Mutating an antibody Fv against a bacterial ABC transporter domain-containing protein

The target was a bacterial ABC transporter domain-containing protein: MGLLLEGPAFLADRSGRDNLRLLASIKGLANEDDCLAALRDVGLDPDDRRPYRKYSLGMKQRLGIAGALFERPSLLLLDEPTNALDADGVEMLKRLVRREQRRGATIVLACHAADILRELSHEVYHIAEGRIDGHEELRQP

The starting Fv, numbered sequentially along each chain, was: VH: QVQLQQSGAELVKPGASVKLSCKASGYPFTIHSMQWVKQRPGQGLEWIGEIYPIVDDTNYNQKFKGKATLTVDTSSSTAYMQLSSLTSEDSAVYYCANGNAGFNYWGQGTTLTVSS VL: DVVMTQTPLSLPVSLGDQASISCRSSQSIQESYGFSLLHWYLQKPGQSPKLLIYKVSNRASGVPDRFSGSGSGTDFTLKISRVEAEDLGVYFCSQVTEDSTTFGGGTKLEIK

Here is the predicted structure of the unmutated complex.
């Protein structure tokens, strides 16, 4: 599962590229080329060494989208994904959503994504970097 | 079960317009694109276009730009295709289909006959 | 525009024969991460098309293992190891690139 949720998602002192590398190291589902491609897909420079804390709100949102998609998940849950995006960013998001659906992914766009997860379980653990899918157990009453 | 139920056969005159429908059931409407395909008698499949309800976006085969208009009504889980300025070359079976990797589900087809 | 060329246009067979159908694209349809959105469908007389193979080699649910798909780049093949009467009909390939879908012209699998 790939997640874009409200809240802190990435390490403040690391670049976008280093943040994606860290996420990739947890599951082993993405390689270096996937990280670079994801950054380019969302219009971020893969060679930008600035730490995440220096990103504009729009850049932070773009990195969040990259982090949700880059491991090629079968299910994507994107909460308010157009927040902080300009018109070019919205068109980028639409193009990426179409591409992921063509690849076979199931995508949910909602303003209440956390509530959807809560309906599937009594417990929902939010992860700043979108790691909820493979490492959290959804439980029922 | 996923089902696509298309509207019934149409007999129309040249120059008119027609609006075909495709009602989806058995799945959350936004998780698949809706595809439209033309097939003339004894001929192959021709892609008309697609609509992505999730982002309210459409793509058309260049040949059908200006001929076909795709819309959706998400509240009724129904896709529509309007065909304008009809000619005898528009006489065909029209399918709706959906799926993300390949078209897994197809409607039964709607036969359109354009005849003076 | 990508053009998809299927050969042969007609493939007469005896039941139990192996059948092979080719689909060629005018340009590579391989995505940057190695996928090709190349699909195969069967349309039996009087029926809607049905998906057989998606993304080159993956069988759709309920499709027998006598059907197999292969290929890369511009050249793709559907094989039927032993043709049965239920396999007769018209086979179509399709591709998806840059928000566009293109079908091949079709191959009619029929009895000799």

Every structure and binding outcome here came from prediction, and none was measured.

1. The first candidate put glycine in place of VH Ile54, a CDR-H2 residue that rested against the target's Val97, Ile107 and Leu109. Engineered into the starting design, the mutation greatly loosened predicted binding. No reliable pose emerged, but glycine has no side chain, so it probably left that hydrophobic patch uncovered. Ile54 stayed.

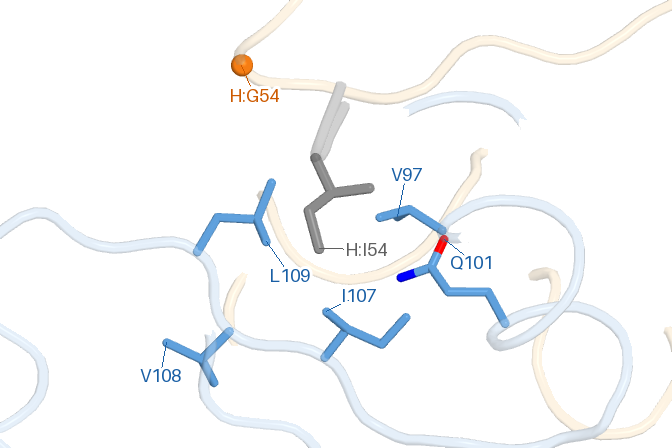
Glycine in place of VH Ile54, overlaid on the earlier pose, with the old residue gray, the new one orange, and target residues including Val97, Ile107 and Leu109 blue. Throughout, dashed lines are the polar contacts of just the one model drawn; the text follows the consensus of the predictions, so the two can differ.

2. Next came asparagine in place of VL Tyr33, together with lysine in place of VL Ala60. The tyrosine, in CDR-L1, lay against target Arg72, while the alanine had no consistent contact. On this prediction, the pair made binding much weaker, and both were dropped. The binder's placement became uncertain. Losing the aromatic ring may have been the cause, but neither mutation was tried alone.

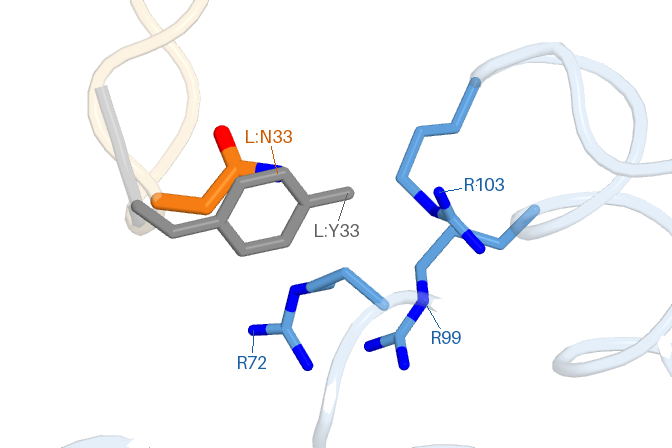
Asparagine in place of VL Tyr33, overlaid on the earlier pose, with target Arg72, Arg99 and Arg103.

3. This candidate had lysine in place of VH Val55, which touched target Lys94 and Val97 from CDR-H2. When the binder took it on, the result was a large loss of predicted binding, so valine remained. There was no dependable pose to inspect, though a positive charge would plausibly be repelled by Lys94 and make a poor neighbour for Val97.

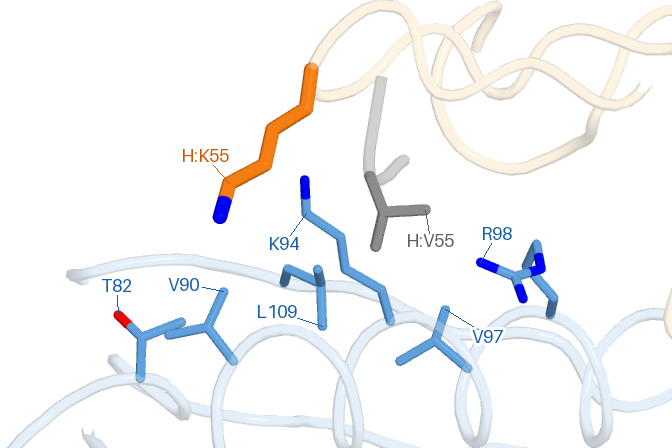
Lysine in place of VH Val55, overlaid on the earlier pose, with target Lys94, Val97 and Arg98.

4. In CDR-L1, valine went in place of VL Leu37, which leaned on target Arg102 and Arg103. With that swap, the Fv ended up a far weaker binder in the prediction, and leucine was kept. The complex could not be modelled with confidence. The shorter valine perhaps failed to reach the hydrocarbon stems of those arginines.

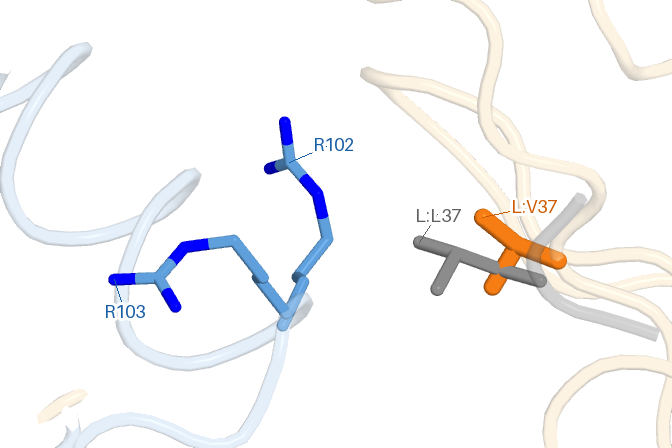
Valine in place of VL Leu37, overlaid on the earlier pose, with target Arg102 and Arg103.

5. Then came threonine in place of VL Val56, a CDR-L2 residue with no lasting hold on the target. Engineered into the running best, the mutation roughly preserved predicted binding. The pose moved, but threonine found no steady partner either, which probably explained why this similarly sized residue mattered so little. It was not carried forward.

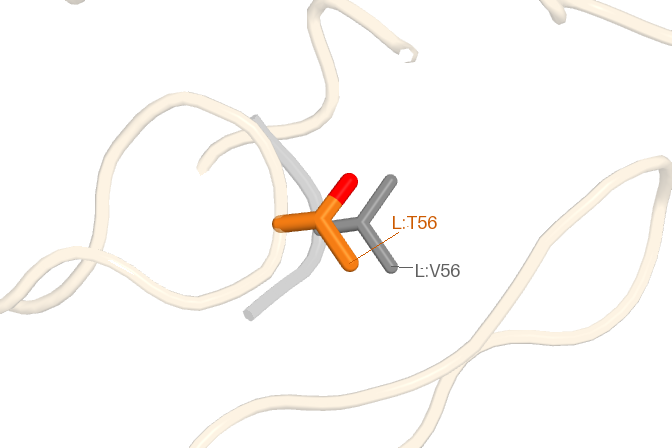
Threonine in place of VL Val56, with no target residue near enough to draw.

6. Another candidate put phenylalanine in place of VL Leu37, the residue against target Arg102 and Arg103. On this prediction, the mutation made binding weaker, and leucine again stayed. No trustworthy pose showed where the ring went. Since both a smaller and a larger hydrophobic residue had fared worse, the site seemed to prefer leucine's size and shape.

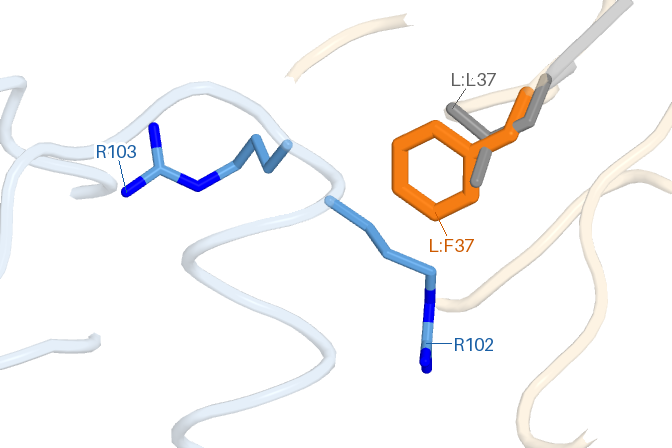
Phenylalanine in place of VL Leu37, with target Arg102 and Arg103.

7. In CDR-H3, valine went in place of VH Ala101, which only grazed target Gln101, Arg102, Arg103 and Gly104. Once the binder took on valine, the result was a steep loss of computed binding, and alanine was retained. The new contacts could not be established. One possibility was that alanine sat too near the target to leave room for a branched side chain.

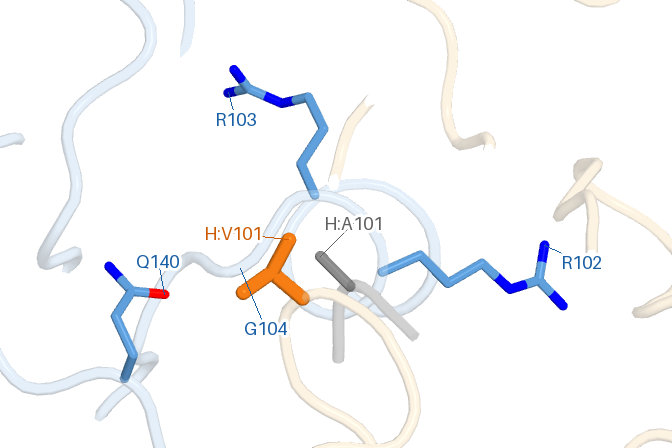
Valine in place of VH Ala101, with target Arg102, Arg103 and Gly104.

8. The next mutation was glutamate in place of VH Tyr52, which lay against target Arg98 and Gln101 from CDR-H2. With glutamate swapped in, the Fv came out a much weaker predicted binder, so the running best stood. No convincing pose was found. An acid can pair with arginine, but the broad surface of a ring apparently mattered more here.

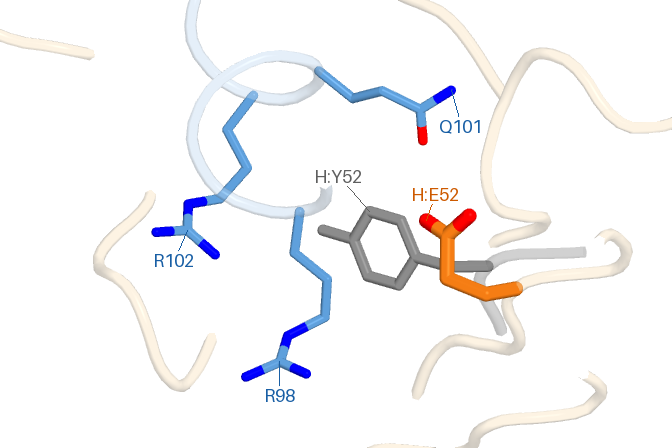
Glutamate in place of VH Tyr52, overlaid on the earlier pose, with target Arg98, Gln101 and Arg102.

9. This candidate carried proline in place of VH Asn100, a CDR-H3 residue that touched target Gly104 and hydrogen-bonded to the backbone of Ala105. Built into the running best, the mutation loosened modelled binding and was set aside. In a shifted pose, proline made a backbone-to-backbone hydrogen bond with Gly104, and VL Glu98 gained a salt bridge to target Arg95. Those gains presumably did not offset losing asparagine's hydrogen bond or stiffening the loop.

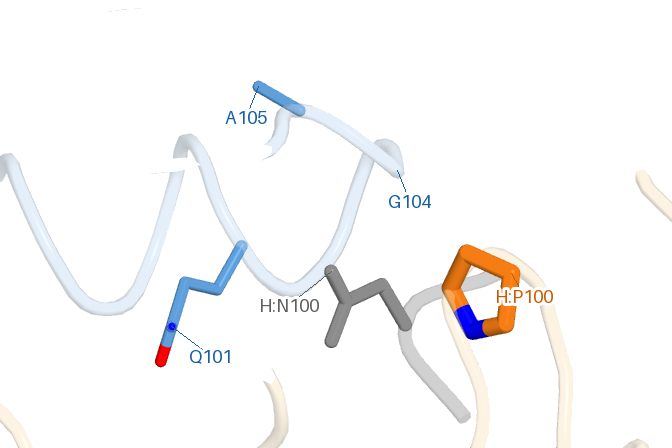
Proline in place of VH Asn100, with target Gln101, Gly104 and Ala105.

10. Phenylalanine then went in place of VH Tyr52, the neighbour of target Arg98 and Gln101. On this prediction, the mutation made binding stronger, and the candidate became the running best. Phenylalanine kept those contacts and added Arg102. As the pose adjusted, VL Tyr33 also reached target Ala37 and hydrogen-bonded to Asp41. Taken with the glutamate result, this suggested that the ring was the useful part, and that removing the hydroxyl let it settle better.

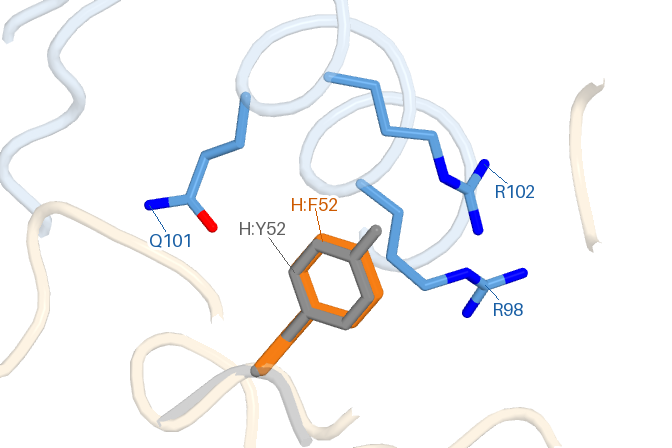
Phenylalanine in place of VH Tyr52, with target Arg98, Gln101 and Arg102.

11. Two mutations came together: glutamine in place of VH Ile31 and tyrosine in place of VH Asn100. Ile31, in CDR-H1, touched target Thr106 and hydrogen-bonded through its backbone to Gln101, while Asn100 by now only brushed Gln101, Arg102 and Gly104. When the binder took on both, the result was a loss of predicted binding, and neither was kept. Glutamine retained the Gln101 bond and added one to the Ile107 backbone. Tyrosine lay on Gly104 and Ala105, hydrogen-bonding to Thr106 and the Gly104 backbone. However, the pose shifted, taking VH Phe52 off target Gln101 and bringing VH Asp57 near the likewise negative target Glu91. Those costs may have outweighed the new bonds, though neither mutation could be singled out.

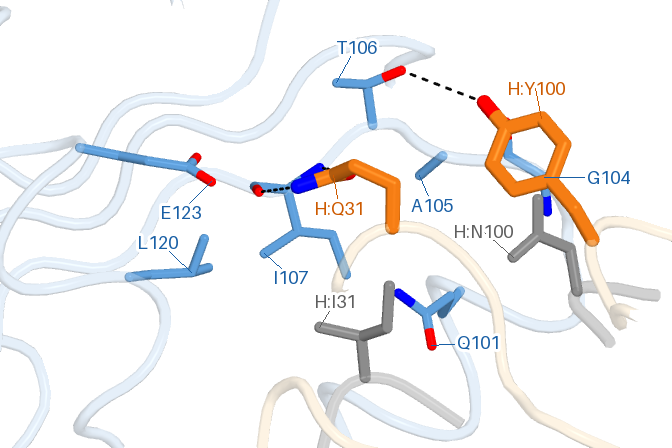
Glutamine in place of VH Ile31 and tyrosine in place of VH Asn100, with target Gln101, Gly104, Ala105, Thr106 and Ile107.

12. Next was valine in place of VH Thr30, whose backbone hydrogen-bonded to target Gln101. With valine swapped in, the Fv was predicted to bind much like the running best, which stayed unchanged. The pose moved, and valine merely skimmed Gln101. Neither threonine's hydroxyl nor that backbone bond appeared essential.

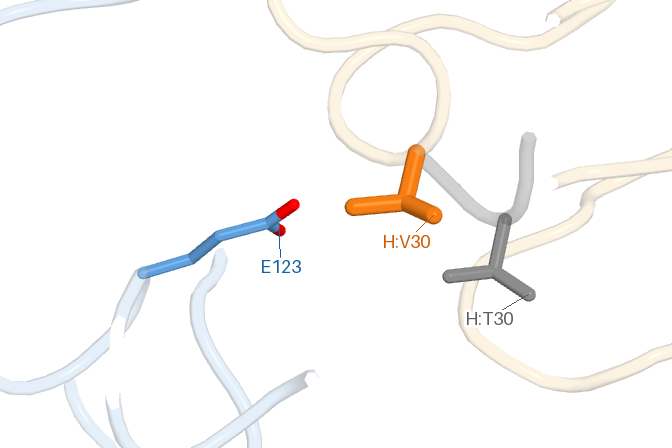
Valine in place of VH Thr30, with target Glu123.

13. In CDR-L3, isoleucine went in place of VL Glu98, which now lay against target Arg95, formed a salt bridge with it, and hydrogen-bonded through its backbone to Arg102. Engineered into the running best, the mutation sharply loosened predicted binding, so glutamate stayed. Isoleucine kept the backbone bond, and VL Thr97 gained one to Arg102, but the hold on Arg95 vanished. VL Tyr33 also left target Asp34, and VL Asp99 lost its salt bridge to Arg102. Removing the charge that paired with Arg95 seemed the likeliest cause.

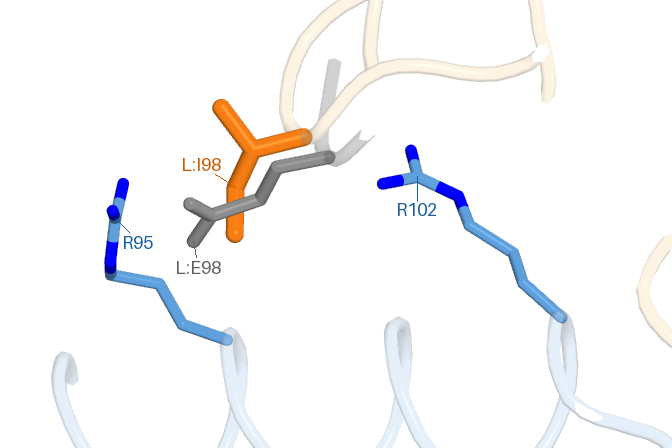
Isoleucine in place of VL Glu98, with target Arg95 and Arg102.

14. This candidate had arginine in place of VL Tyr33, which touched target Asp34, Ala37 and Arg72 and hydrogen-bonded to Asp41. On this prediction, the mutation left binding about the same, and it was not adopted. In an altered pose, arginine lay against Asp34 and formed a salt bridge with it. That charge pair plausibly made up for the tyrosine contacts it gave up.

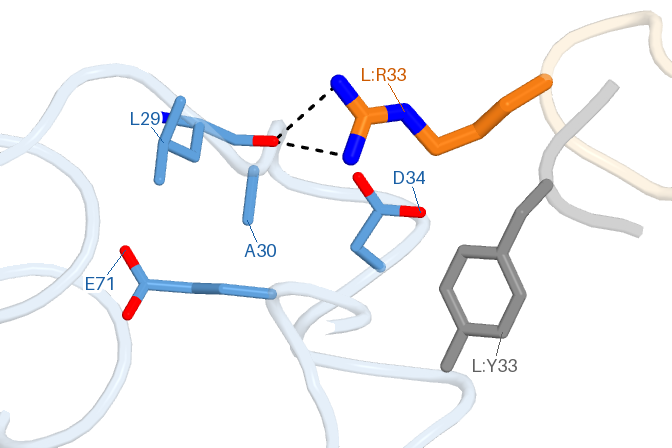
Arginine in place of VL Tyr33, with the old binder overlaid on the new pose, beside target Leu29, Ala30, Asp34 and Glu71.

15. Nearby in CDR-L1, tyrosine went in place of VL Phe35, which rested on target Arg103. When the binder took it on, the result was an improvement in predicted binding, giving a new running best. Tyrosine touched Arg72 as well as Arg103. The pose shifted, and VL Tyr33 met target Phe70 and hydrogen-bonded to the Ala38 backbone, while VL Asp99 lost its salt bridges to target Arg98 and Arg102. A closer fit of CDR-L1 apparently more than repaid that loss.

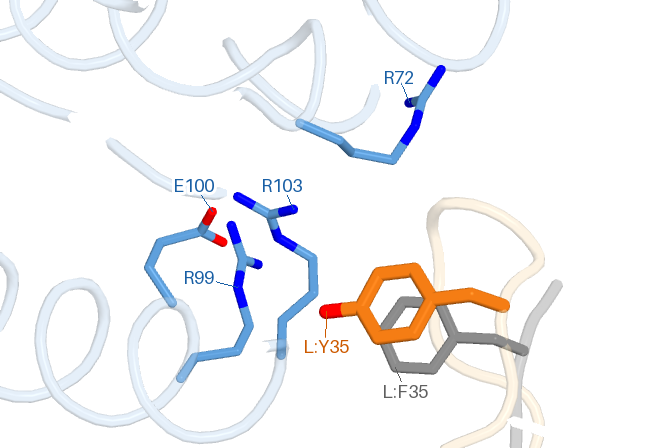
Tyrosine in place of VL Phe35, with target Arg72, Arg99, Glu100 and Arg103.

16. Then came glutamate in place of both VH Asp57 and VL Asp99. Asp57, in CDR-H2, lay against target Arg98 in a salt bridge, whereas Asp99 no longer had a steady partner. With both swapped in, the Fv ended up a stronger predicted binder and became the running best. VH Glu57 formed salt bridges with target Lys94 and Arg98, despite approaching the negative Glu91, while VL Glu99 made no consistent contact. VH Val55 also reached Arg98, and VL Glu98 lost its backbone bond to target Arg102. The longer reach of Glu57 offered a plausible explanation, but the mutations were never separated, so neither could take the credit.

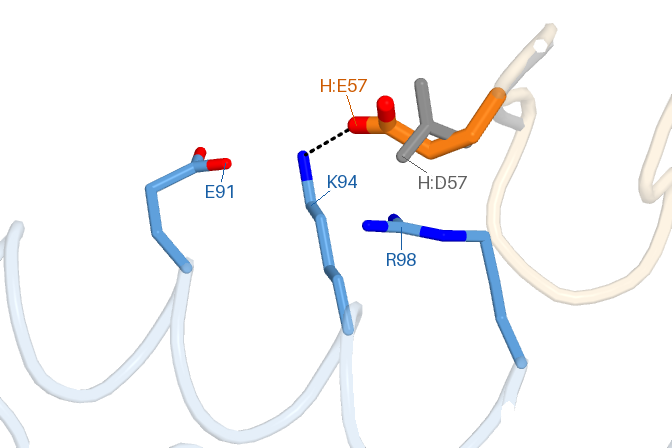
Glutamate in place of VH Asp57, with target Glu91, Lys94 and Arg98.

The best design overall carried VH Phe52 and Glu57 with VL Tyr35 and Glu99. It was predicted to bind far better than the starting Fv, and its interface was modelled with confidence.

Its sequence was: VH: QVQLQQSGAELVKPGASVKLSCKASGYPFTIHSMQWVKQRPGQGLEWIGEIFPIVDETNYNQKFKGKATLTVDTSSSTAYMQLSSLTSEDSAVYYCANGNAGFNYWGQGTTLTVSS VL: DVVMTQTPLSLPVSLGDQASISCRSSQSIQESYGYSLLHWYLQKPGQSPKLLIYKVSNRASGVPDRFSGSGSGTDFTLKISRVEAEDLGVYFCSQVTEESTTFGGGTKLEIK

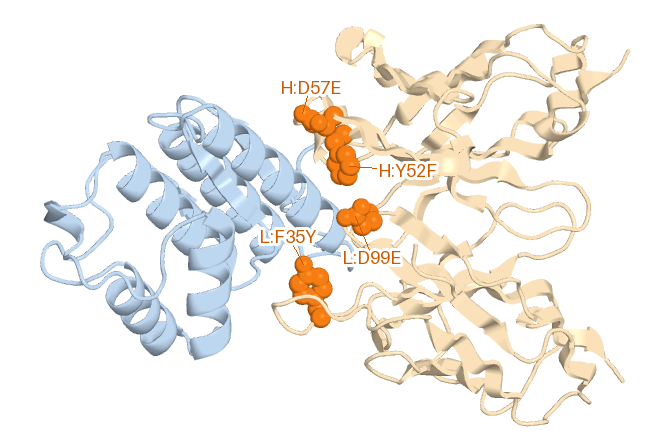
The whole final complex, with the target pale blue, the binder pale orange, and side chains that differ from the start as orange spheres.

So what did this target want from a binder? Along its positively charged helical stretch from Lys94 to Arg103, the predictions favored rings and well-fitted hydrophobic side chains, supported by acids. They preferred phenylalanine at VH 52 against target Arg98, Gln101 and Arg102, leucine at VL 37 against Arg102 and Arg103, and tyrosine at VL 35 against Arg72 and Arg103. They also favored hydrophobic VH Ile54 and Val55 around target Val97, with the isoleucine extending to Ile107 and Leu109.

Acids were favored where they met a basic partner, most clearly VL Glu98 with target Arg95. In the final model, VH Glu57 also paired with target Lys94 and Arg98, and VH Glu50, which was never varied, with Arg102. At VL 33, tyrosine spread across the surface around target Ala37 and Asp41, although arginine had done about as well in an earlier design.

The predictions argued against stripping the side chain from VH 54, placing glutamate at VH 52 or lysine at VH 55, resizing VL Leu37, enlarging VH Ala101, putting proline at VH 100, or trading VL Glu98 for a hydrophobic residue. On this basic surface, they favored matching charges only where the close nonpolar fit was also preserved.